The target is a RelE family toxin of a type II toxin-antitoxin system from Pseudomonadota: MSRSDRFRIAEKLEQLGRNPDDSSLDIKKLEGEPYFRLRVGNWRIIFERHDVVKIIAVEKIKPRGDAYK

The starting binder is an antibody Fv: VH: EVKLDETGGGLVQPGRPMKLSCVASGFKIRGSFMNWVRQSPEKGLEWVAQIWQIDDETETYYSDSVKGRFTISRDDSKSSVYLQMNNLRAEDMGIYYCTSSKFRKFYWGQGTLVTVSA VL: DVVMTQTPLSLPVSLGDQASISCRSSQSLDIPGFANNLHWYLQKPGQSPKLLIYKVSNRASGVPDRFSGSGSGTDFTLKISRVEAEDLGVYFCSQSLFHPETFGGGTKLEIK

A model of the two together, with the target as the first chain:
Amino acid sequence: MSRSDRFRIAEKLEQLGRNPDDSSLDIKKLEGEPYFRLRVGNWRIIFERHDVVKIIAVEKIKPRGDAYK
Amino acid sequence: EVKLDETGGGLVQPGRPMKLSCVASGFKIRGSFMNWVRQSPEKGLEWVAQIWQIDDETETYYSDSVKGRFTISRDDSKSSVYLQMNNLRAEDMGIYYCTSSKFRKFYWGQGTLVTVSA
Amino acid sequence: DVVMTQTPLSLPVSLGDQASISCRSSQSLDIPGFANNLHWYLQKPGQSPKLLIYKVSNRASGVPDRFSGSGSGTDFTLKISRVEAEDLGVYFCSQSLFHPETFGGGTKLEIK
């Protein structure tokens, strides 16, 4: 992970923590579970939302994988 | 309740293929990060491959040591994950675990032994 | 990849002793405002690894309170306040925050 990617990811995570409904964030709900994916360039941040207690829990930071046929 | 059962290991000659299977029960694999992790005396625990799905897209990941030789796949109707291992080498020898991570829960199967010997 | 370094490699103890195992990551696992994804496993002879502690300090279901985890950044510690025979085996730390997940080399807890 490049230095610039680390800074960009950190900036987006700060925005996510402030307002997880921010329409400028590239967020998608993952199927079957309360996981969400925040896209930052070629990176995926996998996280959970706990709206009642207002907690965001980052589970994983990973690059784009290979397409599965 | 939650269980991962690996099969398919055994003795194989270098350069030959082998296919591992993992059957999951007690949860749906479609929404989980499904992995193969191997364990050897020389390298310890080493992540090998992952398959996961977001919406209609499924992505796979491989460690550099196996990329191009191993293929991870999934059959949701059989609740199963597979690892096709081609052109096996001595360094691939070890116990292969099927693993899943979901909601602070980390599941490991019992492992299946892969021995690579001439 | 994040390299996880464990010390000691072997930890001989008497039953009832306190034990302490260190894990260091090659880069910080802190995300400001979020929990660290650093975990501990115990592998008993002939078994697969079993989750012991997740996200630094949270005990997995059924894990006794004599096990505790602490740490942040790059330095993490697992402590066992009173070692029992069922605690013997190899302990691994792992990180799951940055892809790919990586594991420490293990610490063998054994009777001296």
């Amino acid at each position: 992970m490049s230095r610039s990617d680390r800074f960009r990811i950190a900036e987006k995570l700060e925005q996510l923590g402030r307002n997880p409904d921010d329409s400028s964030l590239d967020i998608k709900k993952l199927e079957g579970e309360p996981y969400f994916r925040l896209r930052v360039g070629n990176w995926r941040i996998i996280f959970e939302r706990h709206d009642v207690v207002k907690i965001i829990a980052v589970e994983k930071i990973k690059p784009r994988g290979d397409a599965y046929k | 309740e939650v269980k991962l059962d690996e099969t398919g290991g055994g003795l194989v000659q270098p350069g030959r293929p082998m296919k591992l299977s993992c059957v999951a029960s007690g949860f749906k694999i479609r929404g989980s990060f499904m992995n193969w992790v191997r364990q050897s005396p020389e390298k310890g625990l080493e992540w090998v491959a992952q398959i996961w799905q977001i919406d209609d897209e499924t992505e796979t990941y491989y460690s550099d040591s196996v990329k191009g030789r191993f293929t991870i796949s999934r059959d949701d109707s059989k609740s199963s994950v597979y690892l096709q291992m081609n052109n096996l080498r001595a360094e691939d020898m070890g116990i292969y675990y099927c693993t899943s991570s979901k909601f602070r829960k980390f599941y490991w199967g019992q492992g299946t032994l892969v021995t690579v010997s001439a | 990849d994040v390299v996880m370094t464990q010390t000691p490699l072997s930890l001989p103890v008497s039953l009832g002793d306190q034990a302490s195992i260190s894990c260091r990551s090659s880069q910080s696992l802190d995300i400001p405002g979020f929990a660290n994804n650093l975990h501990w496993y115990l592998q008993k002879p002939g078994q697969s690894p079993k989750l012991l502690i997740y996200k630094v300090s949270n005990r997995a279901s059924g894990v006794p309170d004599r096990f505790s985890g602490s740490g942040s950044g790059t330095d993490f510690t697992l402590k066992i306040s009173r070692v029992e025979a069922e605690d013997l085996g190899v302990y691994f730390c792992s990180q799951s925050l940055f892809h790919p997940e990586t594991f420490g080399g293990g610490t063998k807890l054994e009777i001296k």

The site centers on the toxin strand from Ile56 to Pro63 and the loop that follows it, out to Tyr68. It also includes the stretch from Lys28 to Arg37 and the strand bearing Arg44, Ile46 and Glu48. Binder residues are marked HC for the heavy chain or LC for the light chain, and unmarked residues belong to the toxin. Numbering is sequential along each chain, with no antibody scheme applied. All structures and outcomes here are computed predictions, and none comes from an experiment.

The first variant carries LC N37Y. The original asparagine, in CDR-L1, hydrogen bonds to the backbone of Val58 and Glu59 and rests against Glu59. Predicted binding is reduced, and the starting sequence remains the working design. The tyrosine cannot be placed reliably, but its ring is probably too large to reproduce these short polar contacts.

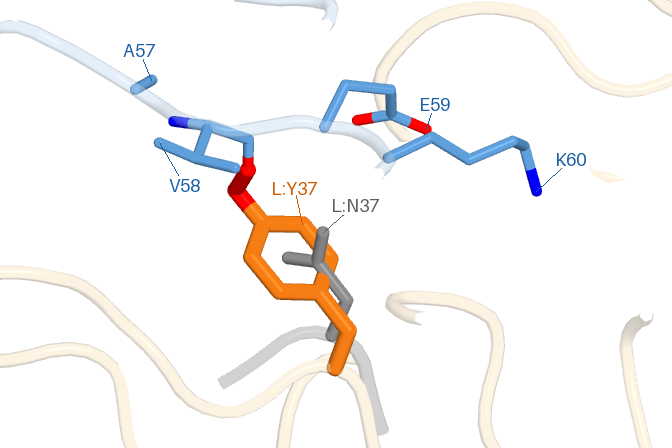
LC N37Y is shown with the old side chain in gray, the new one in orange and toxin residues Ala57 to Lys60 in blue. In every panel, a dashed line is a polar contact in that particular model; the text counts only contacts that most of the models share.

HC I54M and LC G33K are introduced together. HC Ile54, in CDR-H2, contacts Leu30, while LC Gly33, in CDR-L1, has no stable partner. The pair is computed to be favorable, and both mutations enter the working design. The methionine reaches Arg37 and Arg44, the lysine makes no consistent contact, and LC Phe34 loses touch with Ala57. A flexible methionine may fit well along the arginine side chains, although the gain cannot be assigned to either mutation alone.

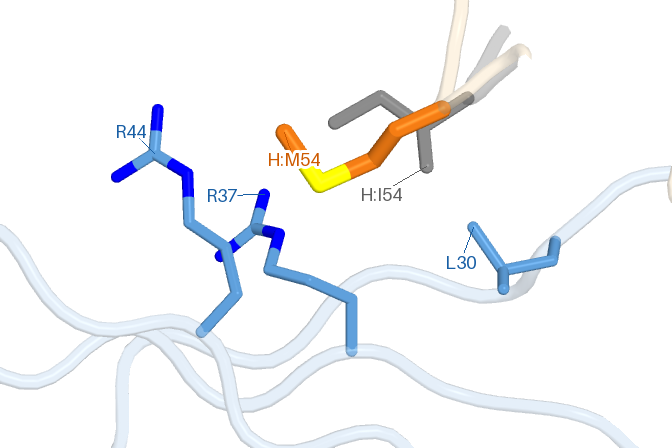
HC I54M is shown with toxin Leu30, Arg37 and Arg44.

HC I51M replaces a CDR-H2 isoleucine that lies against Tyr68. Predicted binding is essentially unchanged, and the mutation is not kept. Methionine preserves the Tyr68 contact, suggesting that either hydrophobic side chain can serve. Elsewhere, the salt bridge from HC Arg30 to Glu31 and the backbone hydrogen bond from HC Phe103 to Tyr35 disappear without an evident net cost.

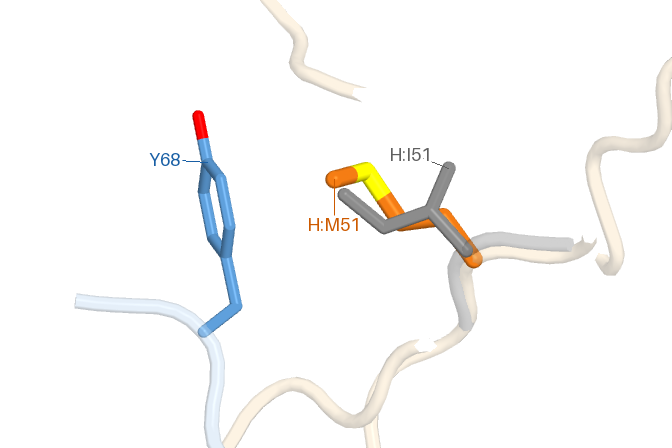
HC I51M is shown with toxin Tyr68.

LC H99E alters a CDR-L3 histidine that contacts Lys62 and Pro63 and shares a backbone hydrogen bond with Ile61. The variant is expected to be a much weaker binder and is dropped. Glutamate keeps the backbone bond and forms salt bridges with Lys60 and Lys62, but the Pro63 contact is lost, as is the packing of HC Lys102 against Glu33. The new charge pairs may not repay the cost of removing the ring and partly burying a carboxylate.

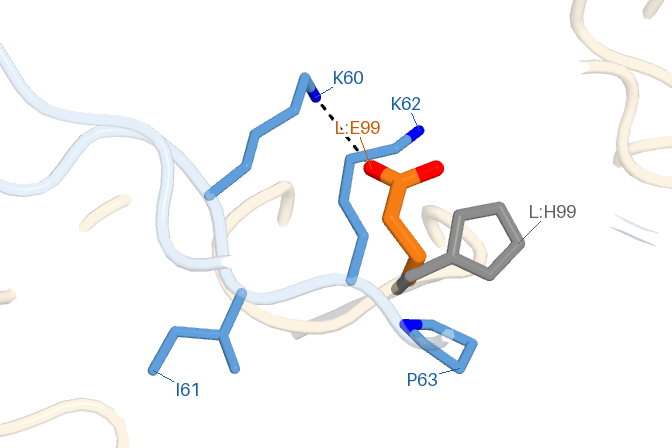
LC H99E is shown with toxin Lys60, Ile61, Lys62 and Pro63.

LC N37L returns to the asparagine that bonds to the backbone of Val58 and Glu59. Predicted binding is greatly reduced, so asparagine stays. Leucine still touches Glu59 but forms neither hydrogen bond, and HC Glu59 loses its packing against Gly65. Since leucine is close to asparagine in size, the likely problem is the missing amide, which leaves toxin backbone groups without their partner.

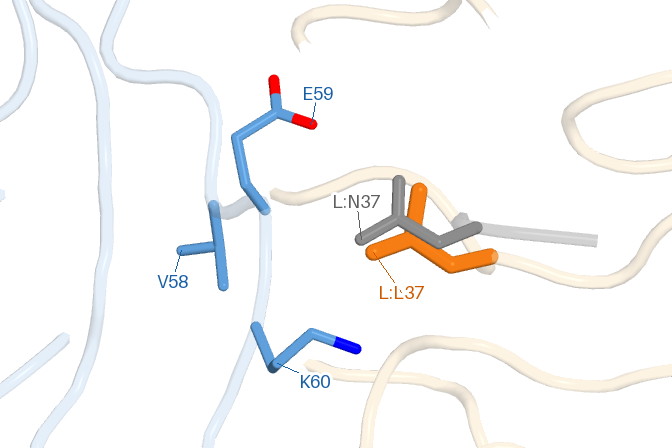
LC N37L is shown with toxin Val58, Glu59 and Lys60.

LC F98Y adds a hydroxyl to a CDR-L3 phenylalanine that, in the working design, sits against Met1 and Ile61. This variant is superior by the score and is carried forward. Tyrosine touches the same residues, so the contacts do not explain the gain. One possibility is that the hydroxyl suits a partly exposed position while the ring preserves the packing.

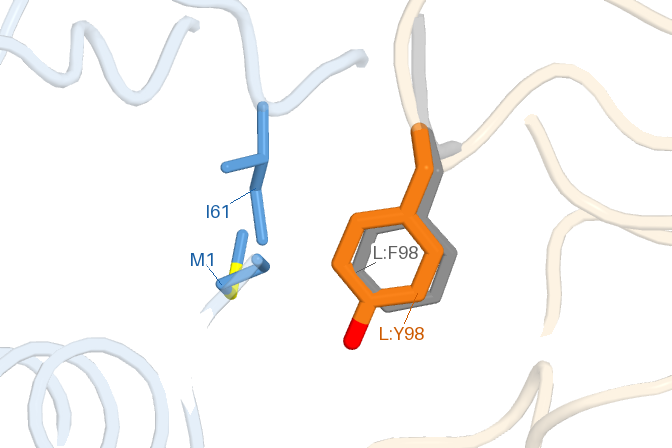
LC F98Y is shown with toxin Met1 and Ile61.

LC S96Q lengthens a CDR-L3 serine whose backbone hydrogen bonds to Lys60. The mutation is computed to be unfavorable and is set aside. The backbone bond persists, but glutamine adds no contact and LC Ile31 separates from Leu13. The larger side chain may disturb the way CDR-L3 and CDR-L1 sit together.

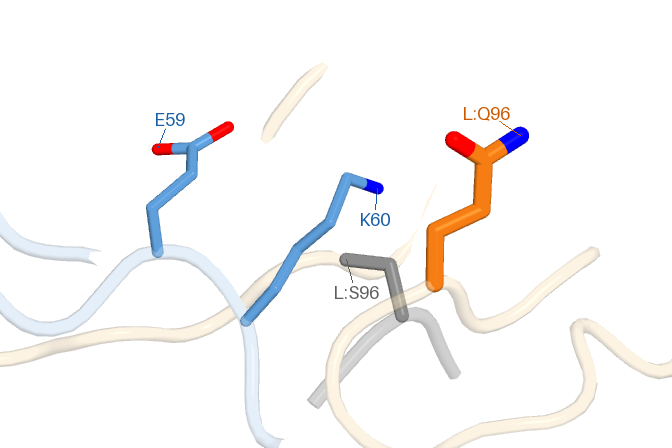
LC S96Q is shown with toxin Glu59 and Lys60.

LC K33T replaces the lysine introduced earlier, which only grazes Ile56. Predicted binding is reduced, and the working design keeps its lysine. Threonine makes similarly faint contact with Ile56 and Val58, which offers little explanation. The loss of positive charge or the effect of a β-branched residue on loop shape could be responsible.

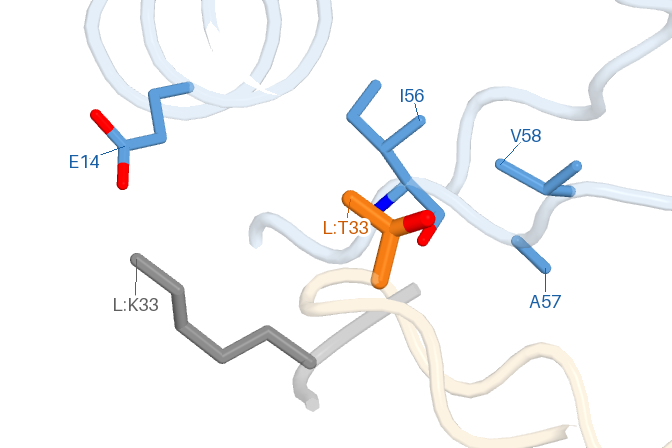
LC K33T is shown with toxin Glu14, Ile56, Ala57 and Val58.

The next variant combines HC I51Q with HC S101A. HC Ile51 contacts Tyr68, whereas HC Ser101, in CDR-H3, has no regular contact with the toxin. The combination is far inferior by the score, and neither mutation is retained. Neither new residue engages the toxin. HC Thr58 loses its backbone bond to Tyr68, HC Glu59 its packing against Gly65, and HC Met54 its contact with Arg44, while new contacts join HC Tyr61 to Pro63 and HC Tyr62 to Asp66. Because methionine is tolerated at HC position 51, a polar residue there may unseat Tyr68 and shift the toxin loop, but an effect of HC S101A cannot be excluded.

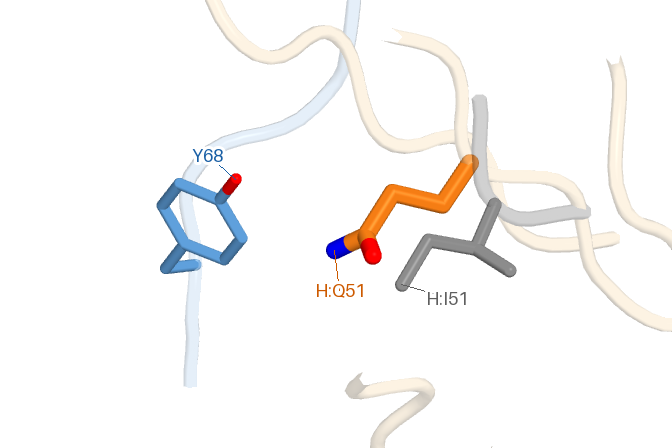
HC I51Q is shown with toxin Tyr68.

HC Q53R changes a CDR-H2 glutamine that makes no lasting contact with the toxin. Predicted binding is improved, and the mutation joins the working design. The arginine has no stable toxin partner either, but contacts around it change. HC Trp52 gains contact with Lys62, HC Glu59 forms a salt bridge to the same lysine, and HC Asp55 hydrogen bonds to the backbone of Glu31. In exchange, HC Gln50 releases Lys62, HC Met54 leaves Arg44, and HC Asp55 leaves Lys28. The benefit appears to be indirect, perhaps through a change in how this acidic loop settles on the toxin.

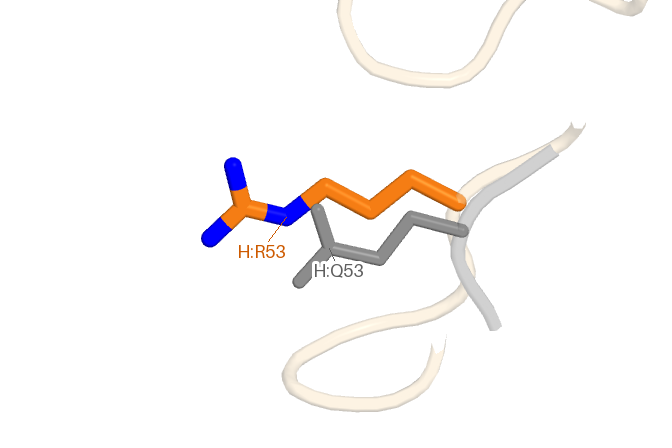
HC Q53R is shown with no toxin residue near enough to be drawn.

LC K33N and LC A35S are made together in CDR-L1, where the lysine brushes Ile56 and the alanine brushes Val58. A weaker binder is expected, and both mutations are discarded. Neither new residue holds a contact with the toxin. The result agrees with the preference for lysine seen with LC K33T, although the serine may also contribute.

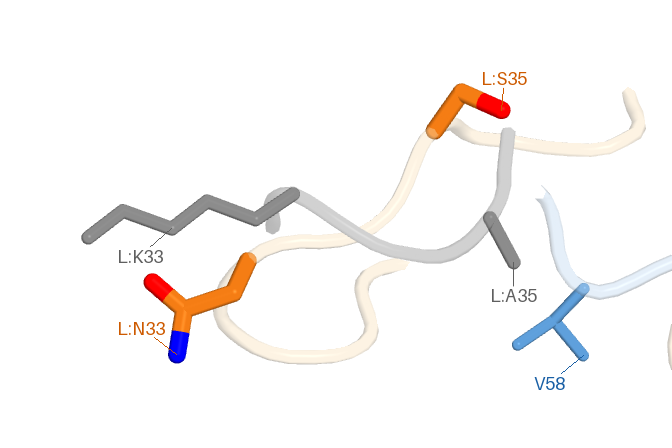
LC K33N and LC A35S are shown with toxin Val58.

HC D55E extends a CDR-H2 aspartate that bonds to the backbone of Glu31 while lying near that residue's negative charge. The change is computed to be strongly unfavorable and is not adopted. Glutamate loses the hydrogen bond and only skims Lys28 and Lys29. HC Arg30 regains Glu31 and HC Gln50 regains Lys62, but HC Glu59 and HC Tyr61 lose their polar links to Lys62, and HC Tyr61 its packing against Pro63. One extra methylene seems enough to undo part of the arrangement that accompanies HC Q53R.

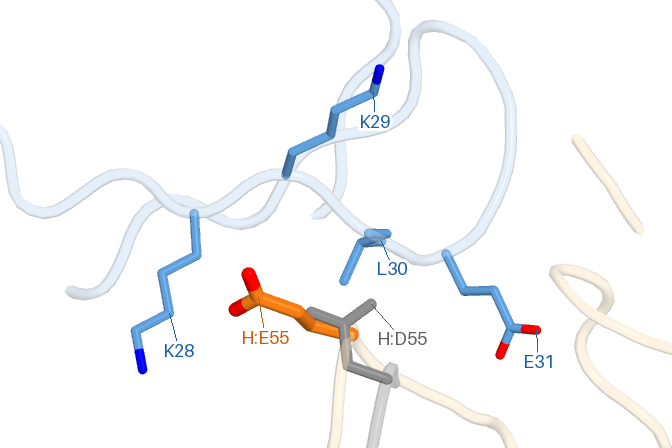
HC D55E is shown with toxin Lys28, Lys29, Leu30 and Glu31.

HC R104A is paired with LC F34S. HC Arg104, in CDR-H3, forms a salt bridge with Glu48. LC Phe34, in CDR-L1, lies against Leu13, Gly17 and Ile56 and shares a backbone hydrogen bond with Val58. Predicted binding is sharply reduced, and the working design stands. Alanine loses the salt bridge, and serine gives up the ring's packing, though it touches Val58 and bonds to its backbone. LC Ile31 gains contact with Val58, but LC Asn37 loses its bond to Glu59 and HC Arg74 its packing against Tyr68. Both the charge pair and the hydrophobic patch plausibly matter, but this variant does not separate them.

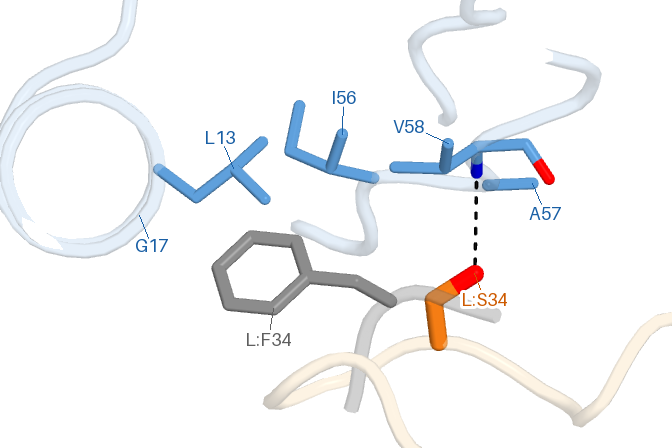
LC F34S is shown with toxin Leu13, Gly17, Ile56, Ala57 and Val58.

HC W52F substitutes a smaller ring for the CDR-H2 tryptophan that contacts Ile46 and Lys62. The variant is about level with the working design by the score, and tryptophan is retained. Phenylalanine keeps Lys62 and trades Ile46 for Tyr35, while HC Glu59 loses its salt bridge to Arg44. The surface here appears to accept either aromatic ring.

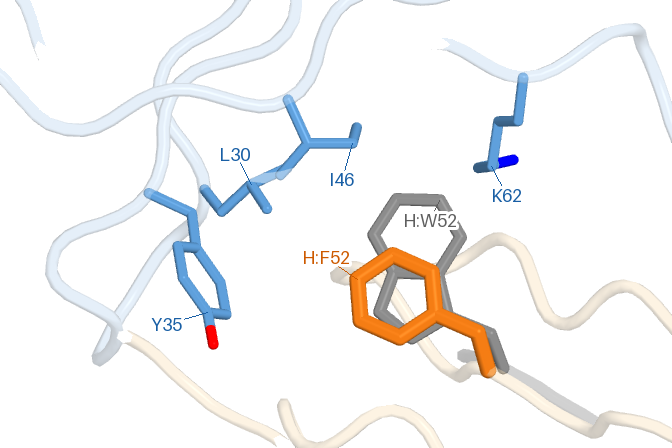
HC W52F is shown with toxin Leu30, Tyr35, Ile46 and Lys62.

LC K55R exchanges a CDR-L2 lysine that forms a salt bridge with toxin Glu59. The effect is computed to be roughly neutral, so lysine stays. Arginine instead hydrogen bonds to the backbone of Val58, and HC Phe33 gains contact with toxin Glu59. These interactions may offset the lost salt bridge.

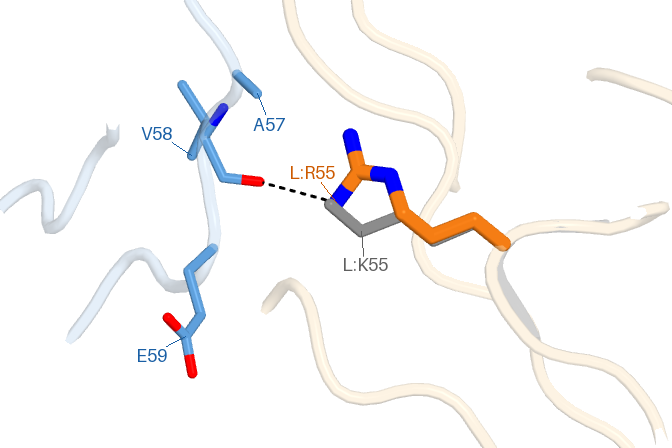
LC K55R is shown with toxin Ala57, Val58 and Glu59.

Another variant combines LC A35V and LC S96K. The alanine lightly touches Val58, and the serine backbone bonds to Lys60. This design is expected to bind much more weakly and is not carried forward. Lysine keeps the backbone bond, but valine has no stable contact. LC Ile31 leaves Leu13, and the hydrogen bonds from LC Phe34 to Val58 and from LC Asn37 to Glu59 are lost. As with LC S96Q, added bulk may displace CDR-L1, although the valine or a positive charge near Lys60 could share the blame.

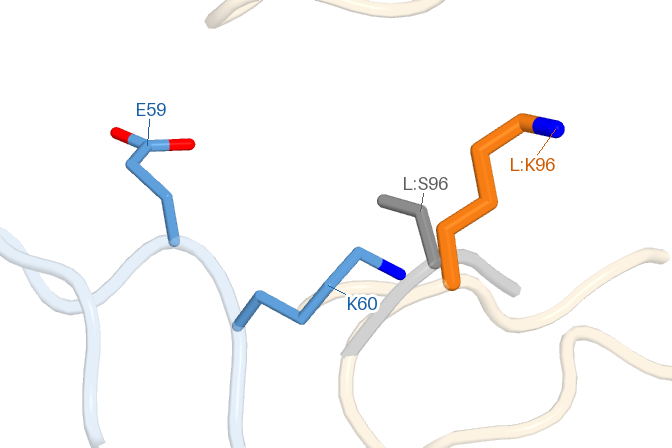
LC S96K is shown with toxin Glu59 and Lys60.

LC N37I places a β-branched side chain where asparagine bonds to the backbone of Val58 and Glu59. It is markedly inferior by the score, and asparagine is again kept. Isoleucine touches Glu59 without either hydrogen bond. The links from HC Asp55 to Glu31 and from HC Glu59 to Lys62 also disappear, along with the packing of HC Arg74 against Tyr68. Together with the tyrosine and leucine variants, this suggests that packing cannot replace the amide at this position.

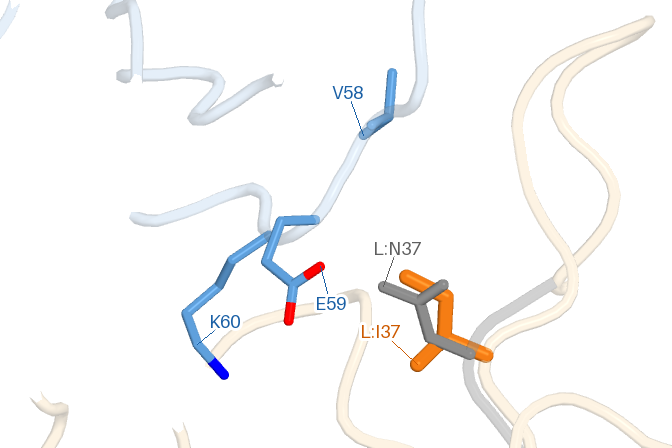
LC N37I is shown with toxin Val58, Glu59 and Lys60.

The best design overall carries HC Q53R, HC I54M, LC G33K and LC F98Y. Its predicted binding is greatly improved over the start, and its interface is modelled with confidence.

Its sequence is: VH: EVKLDETGGGLVQPGRPMKLSCVASGFKIRGSFMNWVRQSPEKGLEWVAQIWRMDDETETYYSDSVKGRFTISRDDSKSSVYLQMNNLRAEDMGIYYCTSSKFRKFYWGQGTLVTVSA VL: DVVMTQTPLSLPVSLGDQASISCRSSQSLDIPKFANNLHWYLQKPGQSPKLLIYKVSNRASGVPDRFSGSGSGTDFTLKISRVEAEDLGVYFCSQSLYHPETFGGGTKLEIK

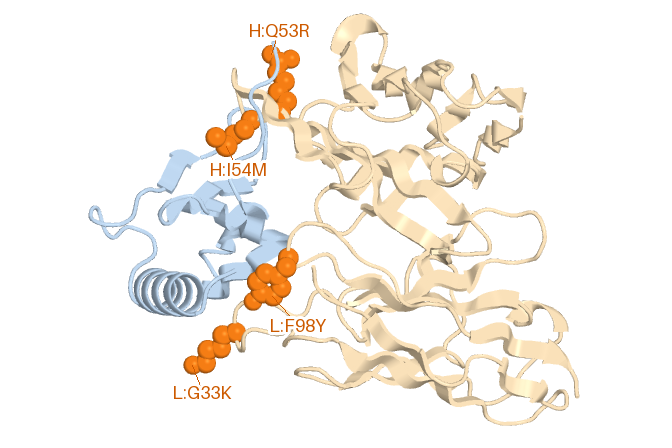
The final complex is shown with the toxin in pale blue, the binder in pale orange and the side chains that differ from the start as orange spheres.

The predictions favor a binder that satisfies the toxin backbone from Val58 to Tyr68. LC Phe34 pairs backbone to backbone with Val58, LC Leu97 and LC His99 with Ile61, HC Thr60 with Asp66, and HC Thr58 with Tyr68. The side chains of LC Asn37 and HC Tyr61 add further bonds to this backbone, and the asparagine is the best-supported side-chain preference. Around these bonds, the favored design has a small serine at LC 96, tyrosine at LC 98 against Met1 and Ile61, and histidine at LC 99 beside Pro63. It places a hydrophobic residue at HC 51 against Tyr68 and an aromatic ring at HC 52 against Lys62. The ring of LC Phe34 and the flexible HC Met54 also appear useful, though that evidence comes from paired mutations.

Charged contacts in the best model join HC Glu59 to Arg44 and Lys62, HC Lys102 to Glu33, HC Arg104 to Glu48, and LC Lys55, where arginine is tolerated, to toxin Glu59. The predictions also prefer the short aspartate at HC 55, as well as arginine at HC 53 and lysine at LC 33, although those two basic residues make little or no direct contact. They disfavor hydrophobic or aromatic replacements at LC 37, long side chains at LC 96, and probably a polar residue at HC 51. They also disfavor glutamate at LC 99 despite its new salt bridges, so matching the toxin's charges does not by itself improve predicted binding.